Tuning a nanobody against a recombinase domain

The surface this nanobody covered, on a recombinase domain-containing protein from Alteromonadales, was mostly helical. It offered a patch of small alanines bordered by polar and charged side chains, with loops at its edges.

Target sequence: MNRKEQLTQHQQVLEAIKKIVKNYGRCSPPSYKQAAAALNAQQAKTTWGNEWTPQRLLRFLQRRGYSGLHGVQAELNGRPKKLR

Starting nanobody: QVQLAESGGGLVQAGGSLRLSCAASGRISSFYAMGWFRQAPGKERDFVAGILSSRGGTYYADSVKGRFTITRDNYKNTLYLQMDSLKPEDTAVYYCKGVSLSSSGDYLRSVWGQGTLVTVSS

This is the structural model for those sequences.
Amino acid sequence: MNRKEQLTQHQQVLEAIKKIVKNYGRCSPPSYKQAAAALNAQQAKTTWGNEWTPQRLLRFLQRRGYSGLHGVQAELNGRPKKLR
Amino acid sequence: QVQLAESGGGLVQAGGSLRLSCAASGRISSFYAMGWFRQAPGKERDFVAGILSSRGGTYYADSVKGRFTITRDNYKNTLYLQMDSLKPEDTAVYYCKGVSLSSSGDYLRSVWGQGTLVTVSS
């Protein structure tokens, strides 16, 4: 997988995470287990053989400038995405 | 480990309806998320619809929105897919998927059913 394909896939995954958080509600984000399970339930096994784990999800979000799922929810609610 | 078995596939004319069932050998409440996928001959397995175990709602591929409805019955331990306004392009083997924790609790595990064939004739 070349760099352009990798970046496109990462953006698609980020948009899926945002939908999961948005649909979960505004009071609290889903747990990492819930969010990772939702990603696995929505993705065909054609992507790189690895399923999402809570740890992979946290690292993925941190690499994109989020503190975690709470940071994603904060951004969707109009707040800074880096909440520590 | 909970096992999944699909049923309800068959031959139907375009514009018709079918309801697929996915029976679990145990409690479907143990899955964090469940979903339906389909695979047409010579194509990759595509997402159709998903449902989360608590809040977070339902999700649909654009091609089936407004025509398909995913539901879950925790009492009967069964996931359903109501398919209305069927088109020939909906012809595929339909698979049920569940996502739960491993026994150790360290990772997520996906469980797939065997598939049920849906054929939509014009």

Residues are numbered sequentially along each chain, without an antibody numbering scheme. All structures and binding outcomes here were computed, and none was measured. Each round added mutations to the best design so far and was judged against it.

Round 1. With threonine in place of Arg55, valine in place of Leu108 and asparagine in place of Ser110, the nanobody was predicted to bind less strongly. In CDR2, Arg55 had rested on the target's Tyr24 and hydrogen-bonded to Ser28. In CDR3, Leu108 had covered target Ala36 and Ala37, and Ser110 had hydrogen-bonded to Glu51. The variant could not be placed reliably, no single mutation could be blamed, and all three were dropped.

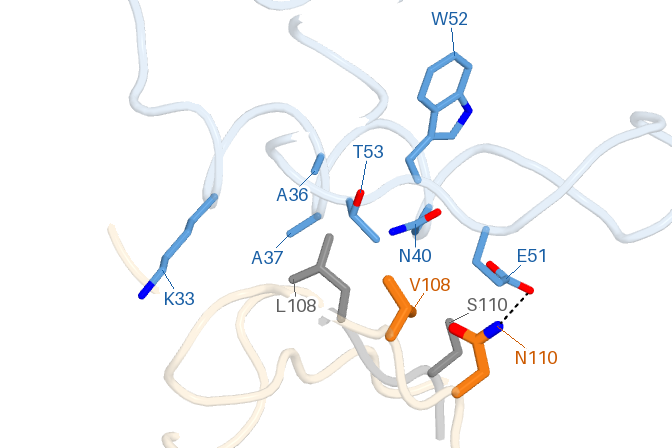
Valine in place of Leu108 and asparagine in place of Ser110 near target Ala36, Ala37 and Glu51, with old side chains gray, new ones orange and target residues blue. Here and below, any dashes link polar atoms that lie close in one sampled model; a bond that most other predictions lack is treated as absent in the text.

Round 2. Arginine in place of Lys97 and tyrosine in place of Val99, both in CDR3, greatly weakened the predicted association. Lys97 had hydrogen-bonded to the backbone of target Asn40 and Gln43 and formed a salt bridge with Glu51. Val99 had sat against Ala37, Asn40 and Ala41. The larger pair may have crowded this patch, but the modelled pose was too uncertain to tell. Neither was kept.

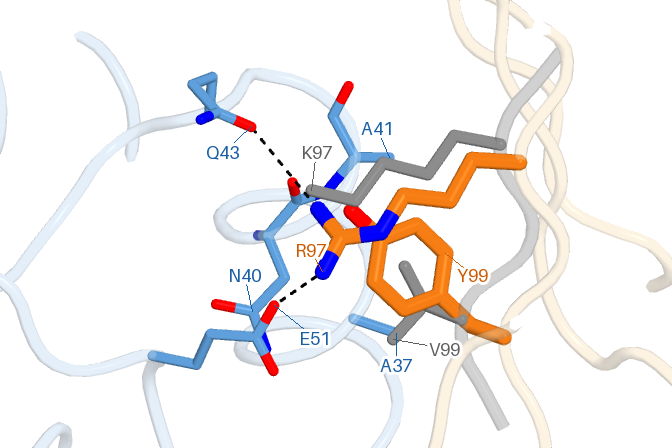
Arginine in place of Lys97 and tyrosine in place of Val99, with target Ala37, Asn40, Ala41, Gln43 and Glu51.

Round 3. Isoleucine in place of Ala33, in CDR1, was computed to hinder binding severely. The nanobody's alanine had lain against the target's Ala37, and no dependable pose emerged without it. Such a close approach probably left no room for a branched side chain, so alanine stayed.

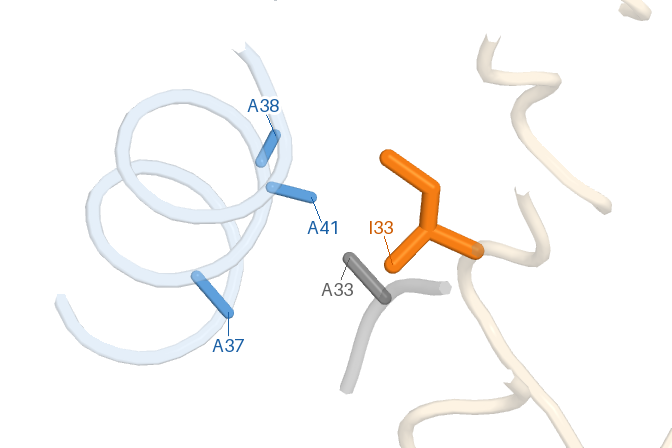
Isoleucine in place of Ala33, with target Ala37, Ala38 and Ala41.

Round 4. The variant with tyrosine in place of Leu52, in CDR2, roughly kept its predicted affinity. Leucine had touched target Ala38, and the ring reached Ile20 as well. However, the nanobody's Ser54 lost its hydrogen bond to target Gln34, perhaps cancelling the extra packing. The starting design remained the best so far.

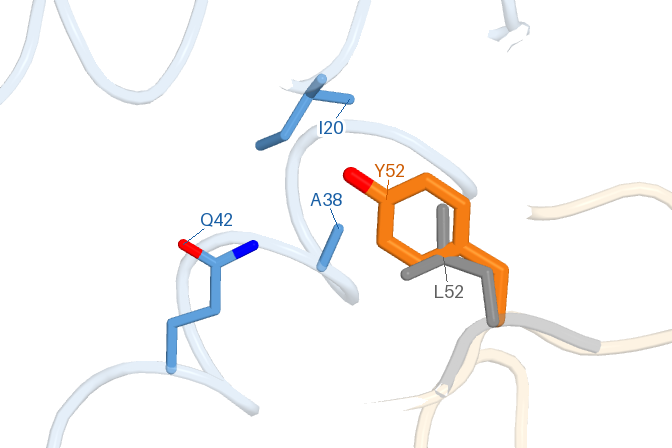
Tyrosine in place of Leu52, with target Ile20, Ala38 and Gln42.

Round 5. When the nanobody took on leucine in place of Lys97 and glutamine in place of Val99, its modelled engagement was badly impaired. Leucine could not supply lysine's hydrogen bonds or charge, and glutamine brought a longer, polar group to the target's alanine patch. Either could have mattered, and no trustworthy pose was found. Both were discarded.

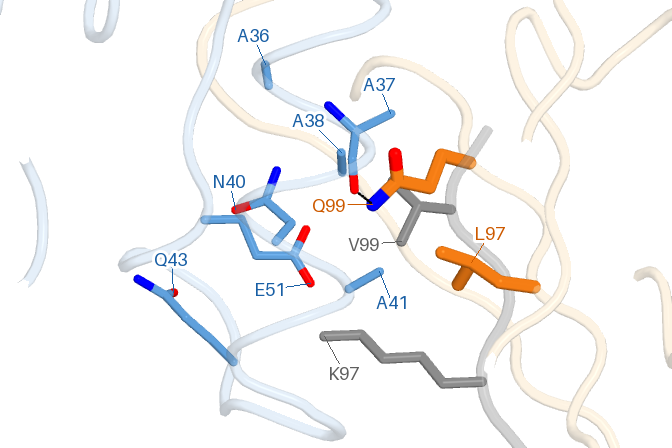
Leucine in place of Lys97 and glutamine in place of Val99, with target Ala37, Asn40, Ala41, Gln43 and Glu51.

Round 6. With leucine in place of Tyr32 and tyrosine in place of Leu52, predicted affinity went up. In CDR1, Tyr32 had touched target Lys33 and Ala37, whereas leucine touched only Ala37. Tyr52 again reached Ile20 and Ala38. The backbone of the nanobody's Gly105 gained a hydrogen bond to Lys33, although Tyr59 lost one to target Asn23 and Arg55 came near the like-charged target Arg26. Since Tyr52 alone had been neutral, Leu32 apparently made the difference, at least in its company. Both were carried forward.

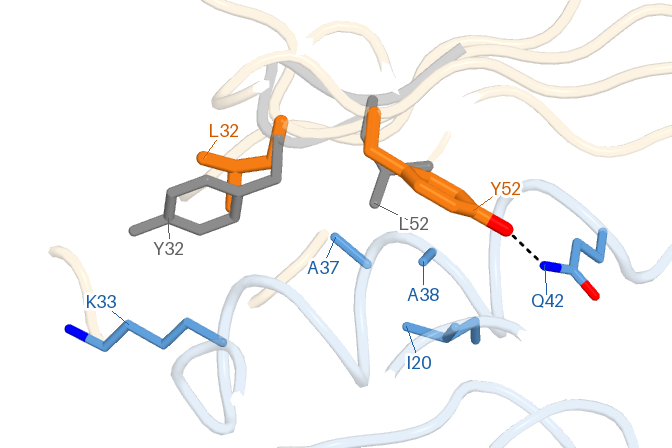
Leucine in place of Tyr32 and tyrosine in place of Leu52, with target Ile20, Lys33, Ala37 and Ala38.

Round 7. Given isoleucine in place of Ser110, the nanobody was expected to bind far less strongly. Serine's hydrogen bond to target Glu51 gave way to packing against Asn40. A hydrocarbon was probably a poor substitute for a small hydroxyl beside a carboxylate, and serine was retained.

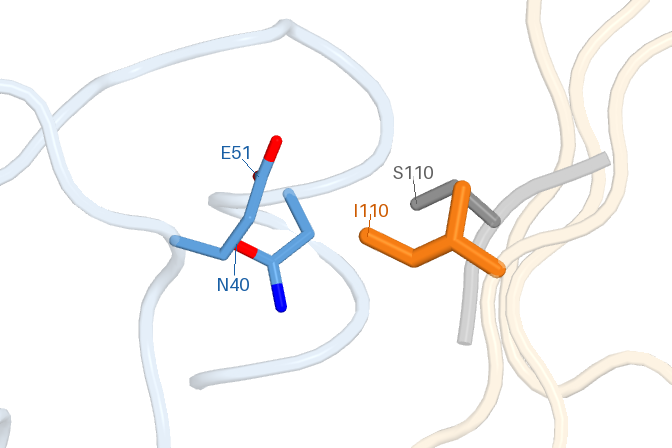
Isoleucine in place of Ser110, with target Asn40 and Glu51.

Round 8. Relative to the best design so far, arginine in place of Tyr52 sharply weakened the computed association. The ring had lain on target Ile20 and Ala38, while the arginine variant had no reliable pose. This nonpolar spot had accepted leucine and tyrosine and plausibly disfavored a charge. Tyrosine stayed.

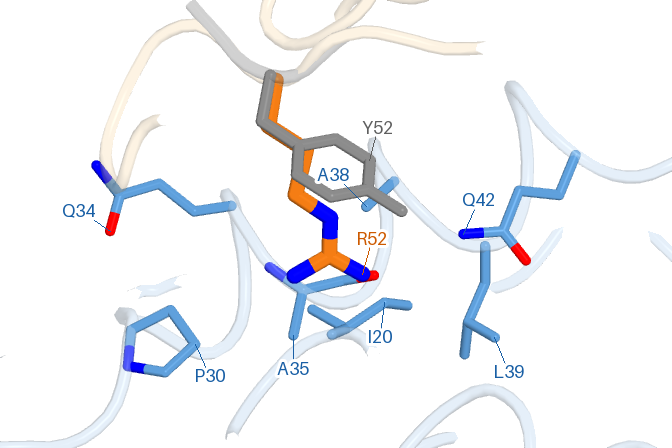
Arginine in place of Tyr52, superimposed on the earlier design's pose, with target Ile20, Gln34 and Ala38.

Round 9. Arginine in place of Gly35, in CDR1, was predicted to hinder binding greatly. Glycine had only grazed target Ala41, and the variant's placement was uncertain. A faint contact need not mean spare room, and a long, charged side chain probably could not fit here. The mutation was dropped.

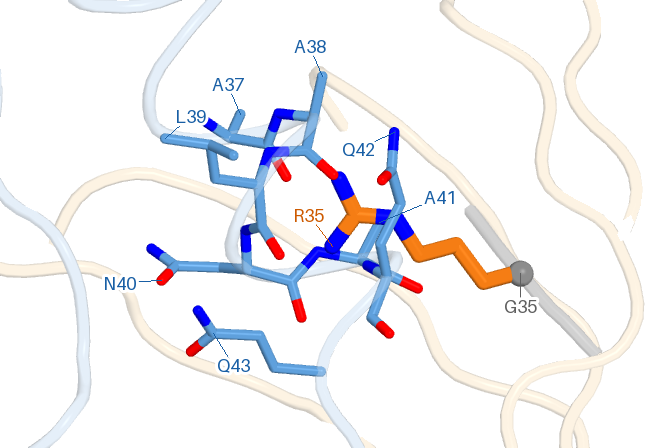
Arginine in place of Gly35, overlaid on the earlier design's pose, with target Ala38, Ala41 and Gln42.

Round 10. The variant with phenylalanine in place of Tyr52, glycine in place of Ser54 and phenylalanine in place of Leu108 lost much of its predicted affinity. The original residues had respectively covered target Ile20 and Ala38, brushed Tyr24, and rested on Ala36 and Ala37. The mutations removed hydroxyls from CDR2 and added bulk to CDR3, but without a credible pose the cause remained open. None was kept.

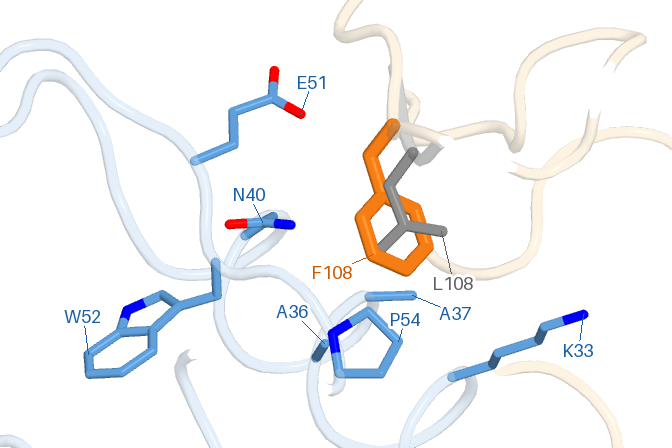
Phenylalanine in place of Leu108, with target Lys33, Ala36, Ala37 and Asn40.

Round 11. When the nanobody took on valine in place of Leu32 and arginine in place of Gly105, its expected engagement was impaired. Valine still touched target Ala37, and residue 105, in CDR3, kept its backbone hydrogen bond to Lys33. The new arginine put positive charge beside that lysine, although Arg55 no longer sat near target Arg26. Repulsion or the shorter valine could have been responsible, and both mutations were set aside.

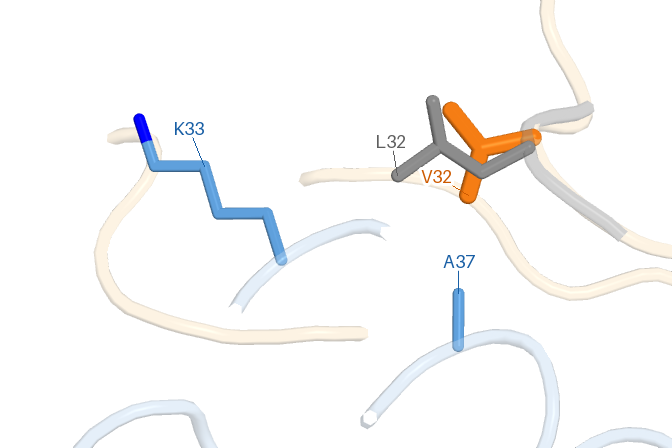
Valine in place of Leu32, with target Lys33 and Ala37.

Round 12. With valine in place of Tyr59, in CDR2, predicted affinity rose. Tyrosine had touched target Lys19 and Gln42, and valine kept only Gln42. The gains lay elsewhere: the nanobody's Tyr52 hydrogen-bonded to the backbone of target Tyr24, its own backbone bonded to Gln34, and neighboring Ser53 settled against Tyr24. The bond from Gly105 to target Lys33 was lost. Removing the ring may have let CDR2 seat better, and this became the best design so far.

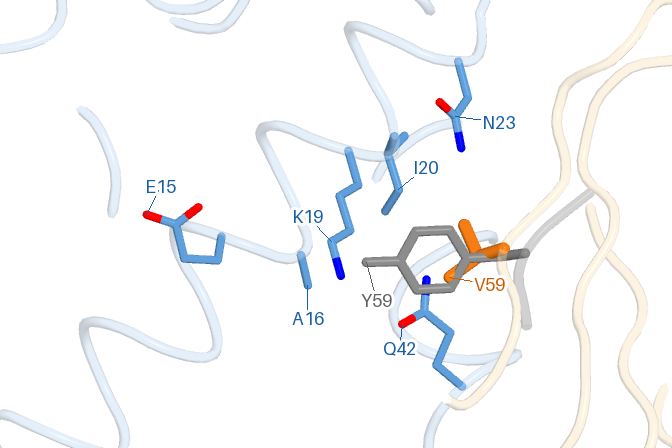
Valine in place of Tyr59, with target Lys19, Asn23 and Gln42.

Round 13. Given aspartate in place of Ser54, aspartate in place of Leu101 and glycine in place of Leu108, the nanobody was predicted to bind more strongly. Ser54 had skimmed target Arg26, while Asp54 made no lasting contact. In CDR3, position 101 traded packing on target Lys33 for a salt bridge with it, and position 108 left Ala36 and Ala37 and merely brushed Glu51. The nanobody's Lys65 also no longer lay near the like-charged target Lys19. Added negative charge may have suited this basic target, but no mutation could be credited alone. All three were carried forward.

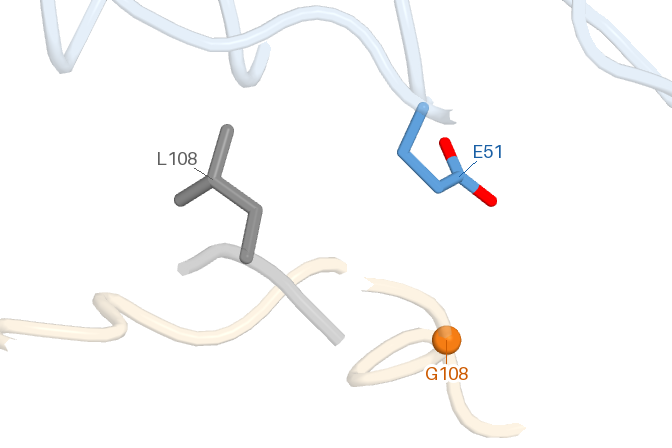
Glycine in place of Leu108 near target Glu51, with the previous nanobody superimposed on the new pose.

Round 14. Aspartate in place of Leu32 greatly weakened the modelled association. Leucine had by then lain against target Lys33 and Ala37. Aspartate formed a salt bridge with Lys33 but gave up that packing, while the nanobody's Asp101 lost its own bridge and Arg55 lost its packing on target Arg26. The new charge apparently displaced an existing ion pair at the cost of nonpolar contact, so leucine stayed.

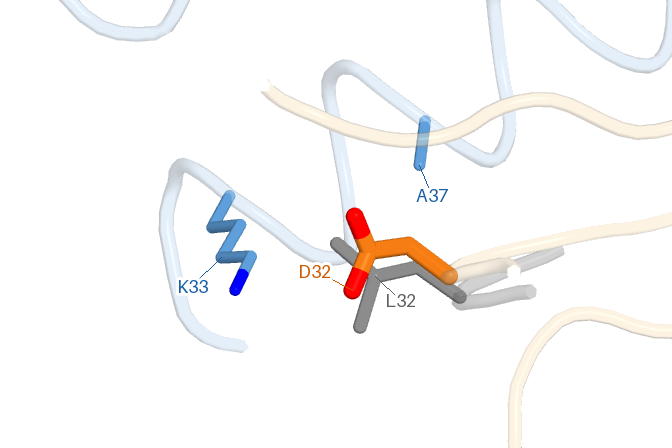
Aspartate in place of Leu32, with target Lys33 and Ala37.

Round 15. Aspartate in place of Lys97 was computed to hinder binding severely. Lysine had still been hydrogen-bonding to the backbone of target Asn40 and Gln43. Aspartate held no stable contact, and the nanobody adopted a different pose. A short carboxylate cannot donate hydrogen bonds to backbone carbonyls, which probably explained the loss. Lysine was retained.

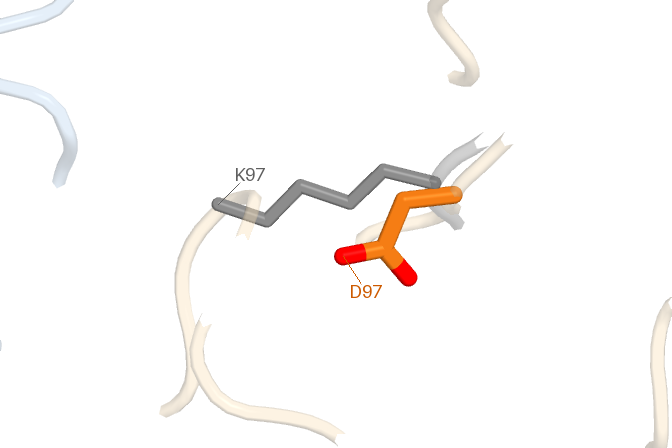
Aspartate in place of Lys97, with the previous nanobody overlaid on the new pose and no target residue near enough to draw.

Round 16. The variant with asparagine in place of Asp101 approximately kept its predicted affinity. The salt bridge to target Lys33 dwindled to a faint touch, suggesting that it had contributed little and was unlikely to explain round 13 alone. The mutation was not adopted.

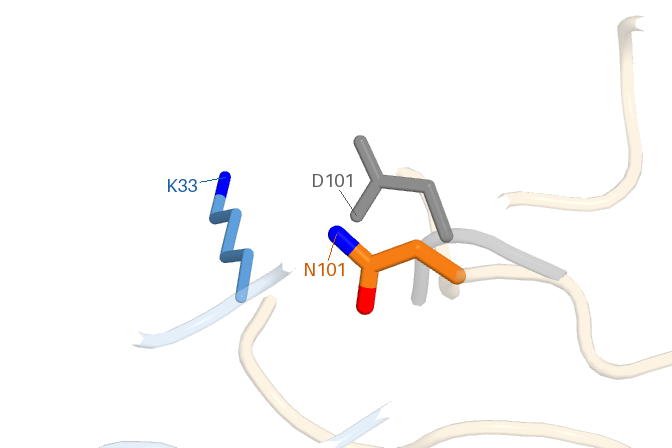
Asparagine in place of Asp101, with target Lys33.

The best design overall came from round 13 and carried Leu32, Tyr52, Asp54, Val59, Asp101 and Gly108. It was predicted to bind far better than the starting nanobody, with moderate confidence in its modelled interface.

Final nanobody: QVQLAESGGGLVQAGGSLRLSCAASGRISSFLAMGWFRQAPGKERDFVAGIYSDRGGTVYADSVKGRFTITRDNYKNTLYLQMDSLKPEDTAVYYCKGVSDSSSGDYGRSVWGQGTLVTVSS

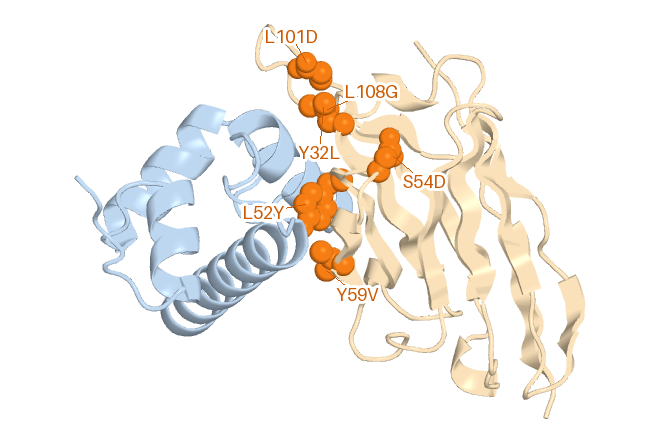
The final complex, with the target pale blue, the nanobody pale orange and side chains differing from the start shown as orange spheres.

The predictions favored compact nonpolar residues over the target's Ala37 and Ala41: the nanobody's Leu32, Ala33 and Val99, with glycine at 35. Its framework residues Phe37, Phe47 and Trp112, none of them varied, covered the target stretch from Ala41 to Ala44. On the polar rim, the models favored hydrogen-bond donors, with Lys97 reaching the backbone of target Asn40 and Gln43 and Ser110 meeting Glu51. In CDR2 they favored Tyr52 over target Ile20, Tyr24 and Ala38, together with valine rather than tyrosine at 59. Position 101 accepted either aspartate or asparagine beside target Lys33. The changes to avoid, by these predictions, were bulk at nanobody positions 33 and 35, arginine at 52, aspartate at 32 or 97, and a bulky nonpolar side chain at 110.